The target, a DNA-binding protein: MNIKATNSTAVSKVTTDIKIKYRMSTRGTETVKDVTAEISNDETVVGFFNISKNGVTGFSLHEDHGLTPEEVKQVFQTAIDDCSEVLK

The starting binder, a 117-residue nanobody (VHH): EVQLVESGGGLVQPGGSLTLSCAASGFTFPINLMAWYRQAPGKKRELVAYIWIQGNYGYMKSVKGRFTISRDNAKNSVYLQMNSLRAEDTAVYYCAALEKGSTSFYWGQGTLVTVSS

Folding the sequences together gives this model.
């Protein structure tokens, strides 16, 4: 019996221009407990994060990301809220 | 400390191909994300392609279908197969890596790709 990987994606709109695209991968019957994400501003990828049951495993924004400090807070809060449902 | 060593850059004619390689060493935790960025003279550095340790990947629009990113997790290495190269692909290509738990990328010193007839 061969085990195959599957992928799930989701998108959250933080603002009109700022979006988070999430990806979760599973192997066979196992539930993958990691979420990888890209953050875009006006269709340009400006950052990345990865979060798991054991906490945030990486979060980086490009130097020229173009977000205000408040927008950065909104992205972070949105990501935590979205991922808390997946990582339960 | 994490070190990234790129190789494979060079001079190639339009329509040609190159494979870039980057090996990571000195990490304490897994390298969750590896990516290729490029910077042409007088332009901002831009993301070309990325690949997560879990296998998720992505490309900038102008290279999709021409470039292929892959990684070998056992060797902690990332590769960029560049086909159908164009003059606008001329740039210094940088390897970047995000170690688990880090908020900052580690960067290689770059490898020059020149596409010219």
């Amino acid at each position: 019996m061969n085990i195959k990987a599957t992928n799930s994606t989701a998108v959250s709109k933080v603002t009109t221009d700022i979006k988070i695209k999430y990806r979760m991968s599973t192997r066979g019957t196992e539930t993958v407990k990691d979420v990888t994400a890209e953050i875009s501003n006006d269709e340009t990828v400006v950052g990345f994060f990865n979060i798991s049951k054991n906490g945030v495993t990486g979060f980086s924004l490009h130097e020229d990301h173009g977000l205000t400090p408040e927008e950065v807070k909104q992205v972070f809060q949105t990501a935590i809220d979205d991922c808390s449902e997946v990582l339960k | 400390e994490v070190q990234l060593v790129e190789s494979g850059g060079g001079l190639v004619q339009p329509g040609g191909s190159l494979t870039l390689s980057c090996a990571a060493s000195g990490f304490t935790f897994p390298i969750n994300l590896m990516a290729w960025y490029r910077q042409a003279p007088g332009k901002k550095r831009e993301l070309v392609a990325y690949i997560w340790i879990q296998g998720n990947y992505g490309y900038m629009k102008s290279v999709k279908g021409r470039f292929t990113i892959s990684r070998d997790n056992a060797k902690n290495s990332v590769y960029l197969q560049m086909n159908s190269l164009r003059a606008e692909d001329t740039a210094v290509y940088y390897c970047a890596a995000l170690e688990k738990g880090s908020t900052s990328f580690y960067w290689g010193q770059g490898t020059l790709v020149t596409v010219s007839s």

The site lay mostly on target strands, where nonpolar V45 and F48 sat among polar R23, T36, E38, N50, T57 and S60. Target loop residues H62 and D64 met the nanobody's framework.

All structures and binding effects here were computed, not measured. Numbering is sequential along each chain, with no antibody scheme. Each mutant carried one binder change and was compared with the baseline, the best design up to that point.

## Mutant 1: F105->A

In CDR3, F105 rested against target F48 and S60. The F105->A variant looked like a far worse predicted binder than the baseline. No reliable binding mode emerged; alanine was probably too small to fill the space.

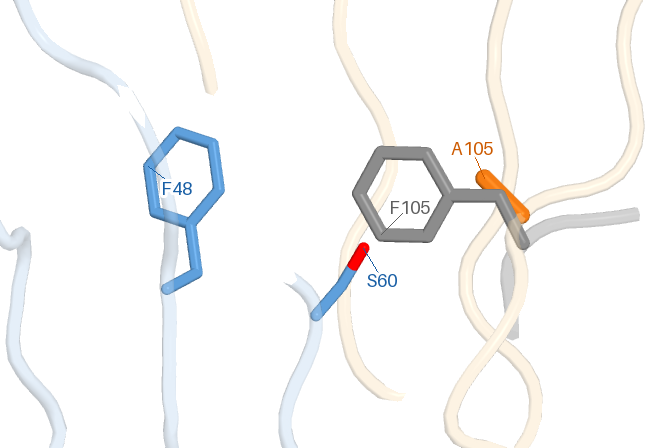
F105->A beside target F48 and S60, with the old side chain gray, the new one orange and target residues blue. Each close-up shows one of several predicted models, with close polar atoms joined by dashes; only those that persist from model to model count as bonds in the text.

## Mutant 2: K100->T

K100, in CDR3, lay against target T57. With K100->T in place, the nanobody was expected to bind about as well as the baseline. Threonine only grazed T57, suggesting that the lysine's contact contributed little. K100 stayed.

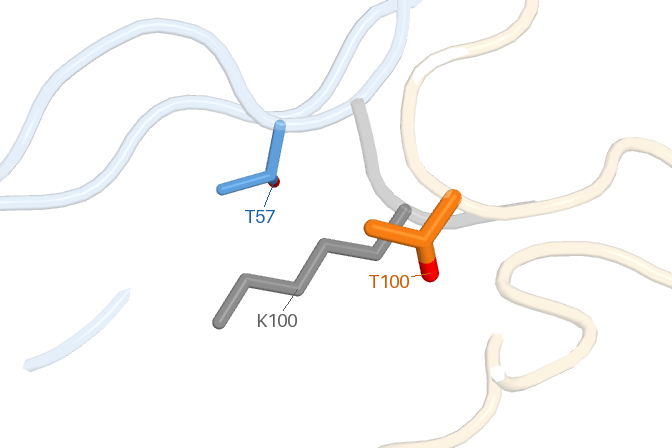
K100->T beside target T57.

## Mutant 3: N32->P

N32, in CDR1, hydrogen-bonded to the backbone and side chain of target T57. What N32->P produced was weaker predicted binding. The complex could not be placed with confidence, perhaps because proline's rigid backbone distorted the loop.

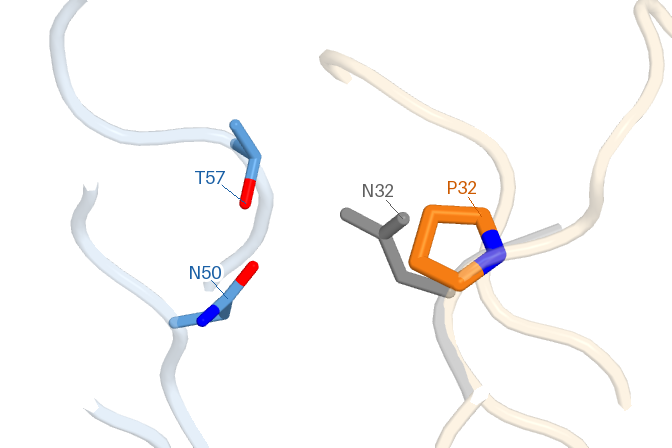
N32->P near target N50 and T57.

## Mutant 4: Y57->N

The backbone of CDR2 residue Y57 hydrogen-bonded to target R23. When Y57->N was modeled, the complex was essentially unaffected. Asparagine kept that bond, which apparently did not depend on the side chain. The change was not adopted.

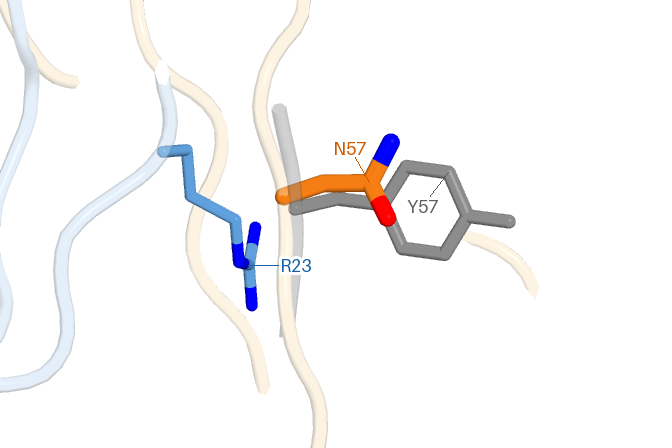
Y57->N beside target R23.

## Mutant 5: G101->Y

G101, in CDR3, shared a backbone-to-backbone hydrogen bond with target T57. In the prediction, the G101->Y variant looked like a better binder than the baseline. Tyrosine leaned on T57, probably burying surface that glycine could not reach. Y101 was carried forward.

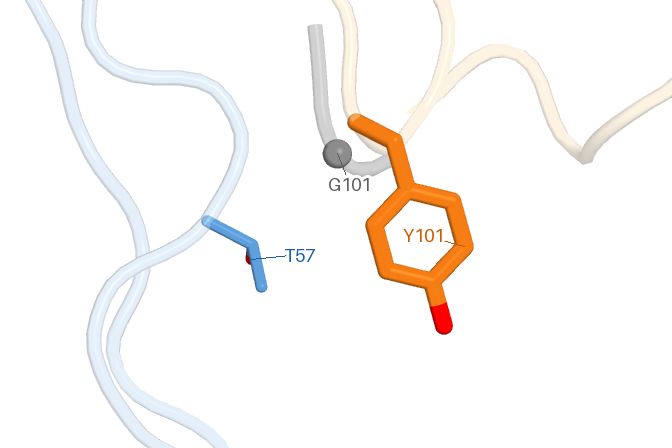
G101->Y beside target T57.

## Mutant 6: W52->V

W52, in CDR2, covered target T36, F48, F49 and N50 and hydrogen-bonded to E38. With W52->V in place, the nanobody was predicted to bind far worse. Its placement became uncertain, plausibly because valine has neither the indole's breadth nor its hydrogen-bond donor.

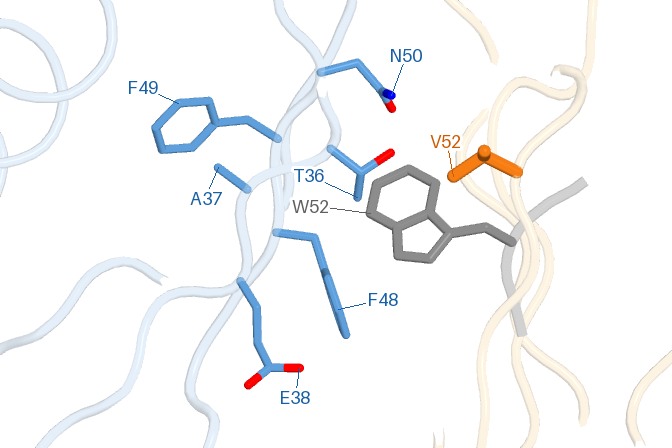
W52->V among target T36, A37, E38, F48, F49 and N50.

## Mutant 7: F105->P

In this baseline, CDR3's F105 contacted target F48. F105->P produced weaker computed binding. Proline only brushed target S60, and the binder lost both K61's salt bridge to target E43 and T103's backbone hydrogen bond to S60. Reduced packing and a constrained backbone may both have contributed.

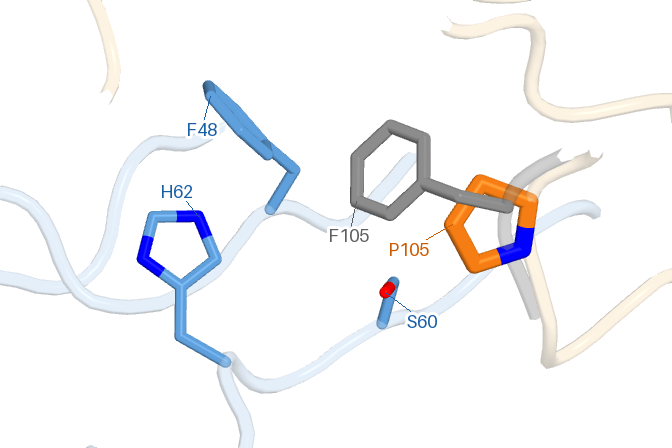
F105->P near target F48, S60 and H62.

## Mutant 8: F105->T

The same ring against target F48 was exchanged for threonine. When F105->T was modeled, the complex was destabilized. Threonine hydrogen-bonded to target S60 and binder L98 reached target F59, but binder T103 lost its backbone bond to S60. A small polar group apparently could not replace hydrophobic bulk.

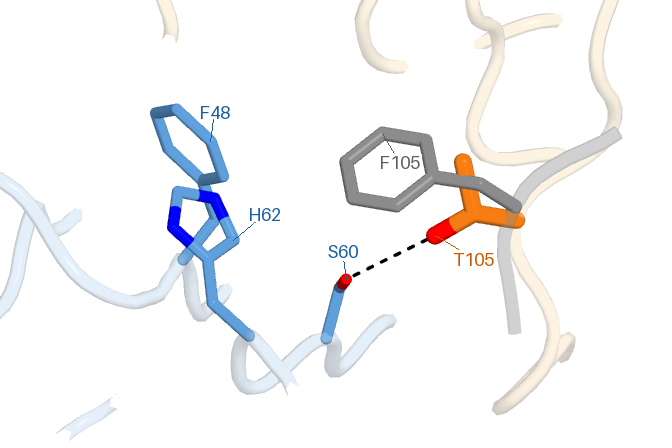
F105->T near target F48, S60 and H62.

## Mutant 9: L33->M

L33, in CDR1, sat against target F48. The L33->M variant looked like a far worse predicted binder than the baseline. Methionine still met F48, but binder K61 lost its salt bridge to target E43, and binder T103 its backbone bond to target S60. Leucine's branched shape may have mattered, though the contacts did not fully explain so large a drop.

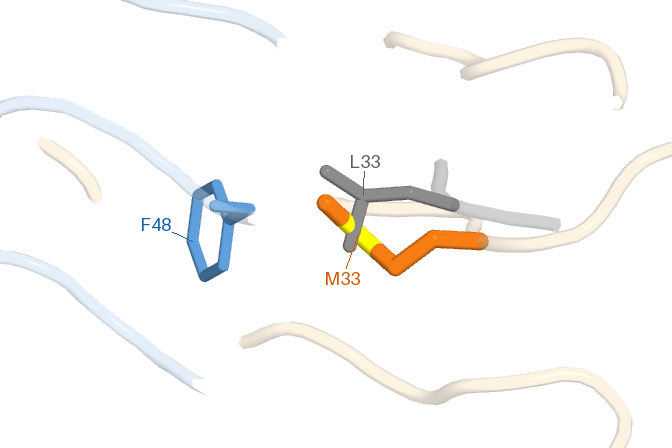
L33->M beside target F48.

## Mutant 10: Y50->R

Y50, in CDR2, hydrogen-bonded to target R23 and lay over E38 and F48. With Y50->R in place, the nanobody was expected to bind far worse. No dependable arrangement was found. The change removed an aromatic face and may have put an unfavorable positive charge near R23.

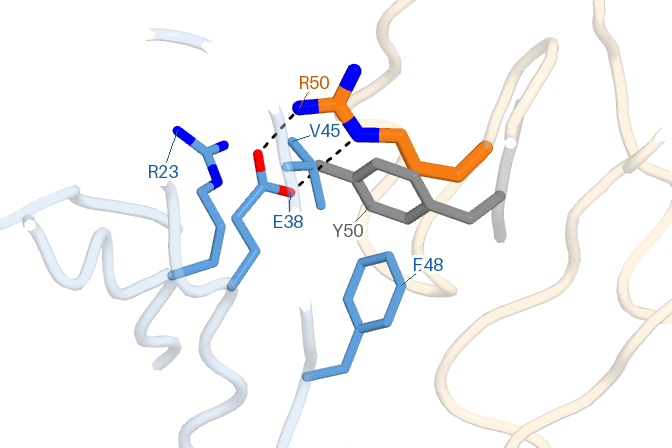
Y50->R among target R23, E38, V45 and F48.

## Mutant 11: L98->S

L98, in CDR3, pressed against target S60. What L98->S produced was much weaker predicted binding. The model gave no trustworthy contacts, but serine probably left a gap where leucine had buried nonpolar surface.

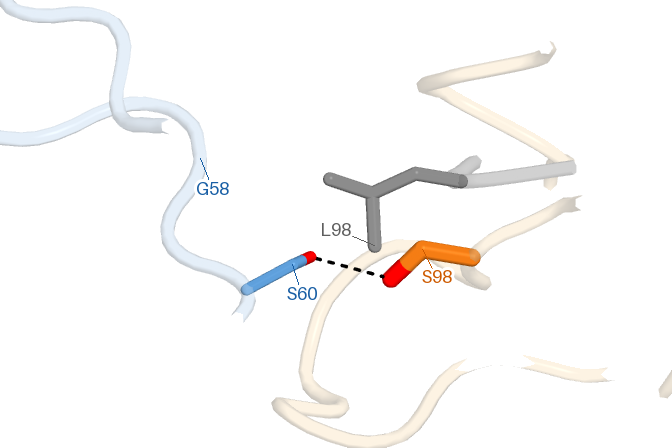
L98->S near target G58 and S60.

## Mutant 12: L33->S

Serine replaced the CDR1 leucine that touched target F48. When L33->S was modeled, the complex was strongly destabilized. The binder's position was unresolved, and a short polar side chain was likely a poor partner for the F48 ring.

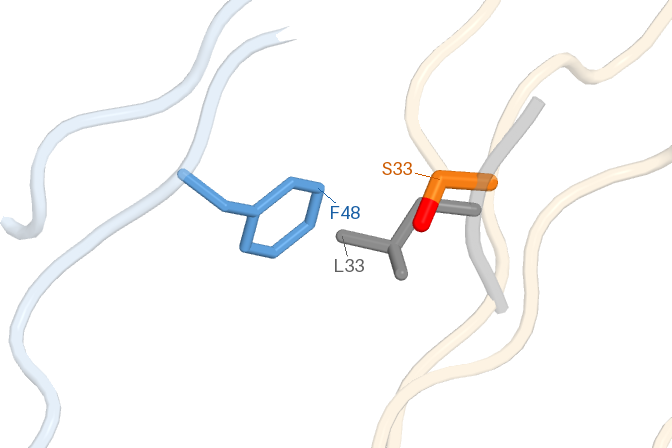
L33->S beside target F48.

## Mutant 13: N56->F

N56, in CDR2, touched target R23 and hydrogen-bonded to T36. The N56->F variant looked like a better binder than the baseline in the computation. Phenylalanine spread across target N7, R23, M24 and T36. Binder S102 gained a backbone-to-backbone bond with target F59, which binder L98 also contacted, while binder T103 lost its bond to target S60. Broader packing plausibly outweighed the lost hydrogen bonds. F56 joined the baseline.

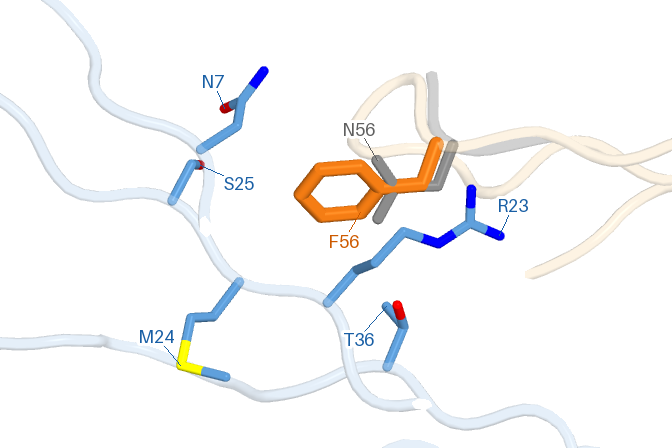
N56->F among target N7, R23, M24, S25 and T36.

## Mutant 14: W52->S

CDR2's W52 still spanned target T36, F48, F49 and N50 and hydrogen-bonded to E38. With W52->S in place, predicted binding was far worse. As with valine, no reliable complex emerged, suggesting that a small residue could not cover this patch, whatever its polarity.

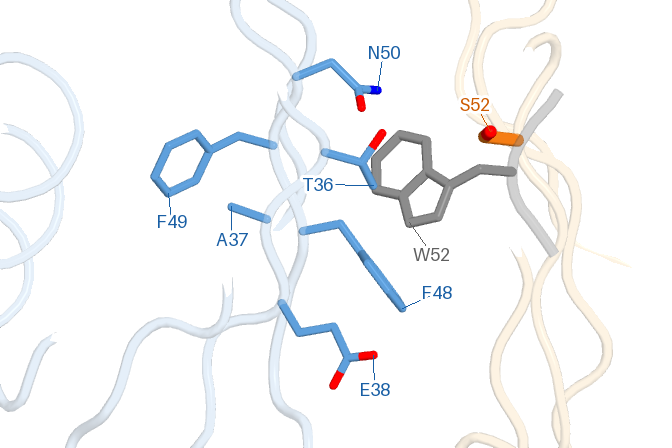
W52->S among target T36, A37, E38, F48, F49 and N50.

## Mutant 15: F105->L

CDR3's F105 now touched target F48 and S60. F105->L produced tighter predicted binding. Leucine settled on S60 without the F48 contact, and binder T103 came against target F59. Leucine may have kept enough hydrophobic bulk while letting the loop fit more closely. L105 was kept.

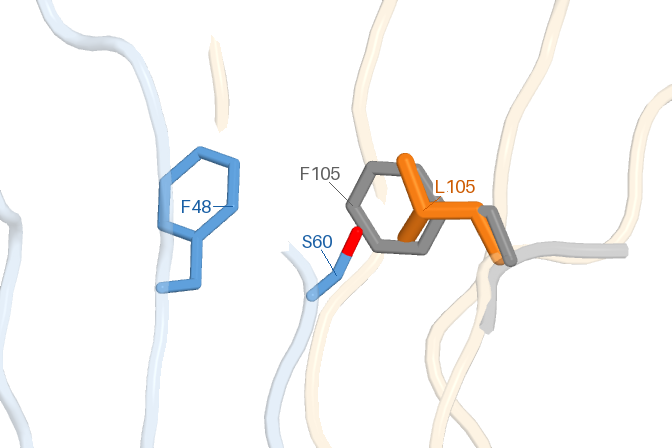
F105->L beside target F48 and S60.

## Mutant 16: N32->L

By this stage, CDR1's N32 only skimmed target N50 and T57. When N32->L was modeled, the complex was stabilized. Leucine nestled against N50, probably a good trade for an amide that was no longer hydrogen-bonding to the target. L32 entered the baseline.

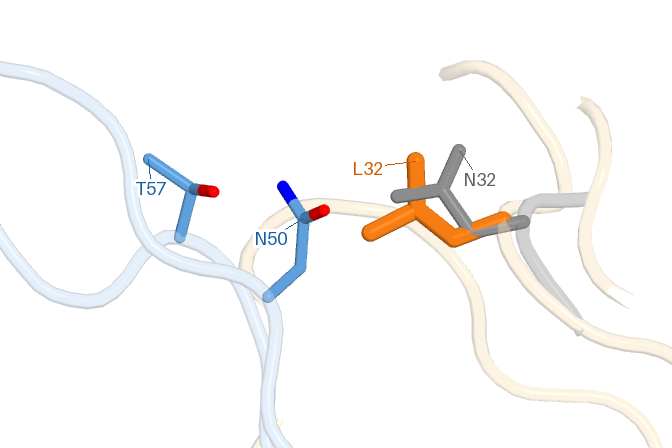
N32->L near target N50 and T57.

## Mutant 17: G58->A

Binder G58, in CDR2, had no consistent target contact. The G58->A variant looked like neither a better nor a worse predicted binder than the baseline. Alanine lightly touched target R23 and E38, while binder W52 lost its hydrogen bond to E38, and binder L98 and T103 lost their packing against target F59. The contacts did not explain why those losses cost so little. Glycine was retained.

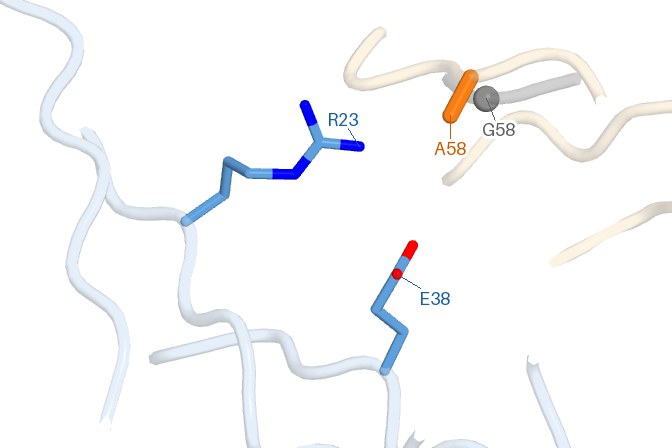
G58->A near target R23 and E38.

## Final design and target preferences

The best design combined G101->Y, N56->F, F105->L and N32->L. It was predicted to bind far better than the start, through a confidently modeled interface.

Its sequence: EVQLVESGGGLVQPGGSLTLSCAASGFTFPILLMAWYRQAPGKKRELVAYIWIQGFYGYMKSVKGRFTISRDNAKNSVYLQMNSLRAEDTAVYYCAALEKYSTSLYWGQGTLVTVSS

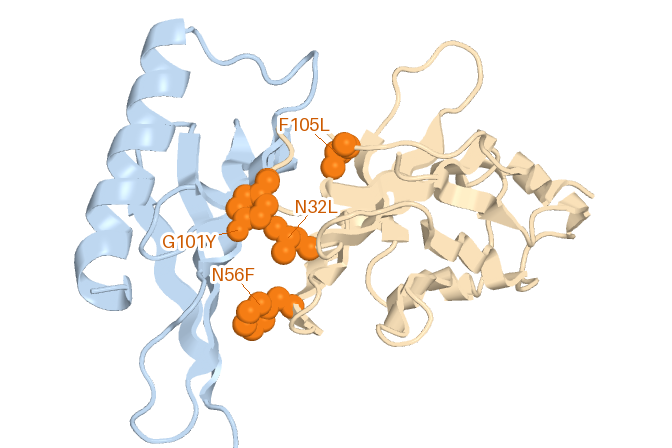
The whole final complex, with the target pale blue, the binder pale orange and side chains that differ from the start as orange spheres.

The predictions favored a closely fitted core of binder L33, Y50 and W52 around target F48: a branched aliphatic residue and two aromatics able to hydrogen-bond with target R23 or E38. In CDR3 they favored leucine at 98 and 105, against target F59 and S60. Around these, they rewarded added nonpolar surface, with binder L32 on target N50, binder F56 on target N7, R23 and M24, and binder Y101 on target T57.

In the final model, the binder's backbone also paired with the target's, Y101 with target T57, and S102 and S104 with target F59. Framework Y37, K44 and L47 made contacts too, but were never varied. Binder positions 57, 58 and 100 each tolerated the one change tried.

The predictions disfavored small side chains at binder positions 33, 52, 98 and 105, proline at 32 or 105, and arginine at 50. Even methionine at 33 fared badly, suggesting that shape mattered as well as hydrophobicity against target F48.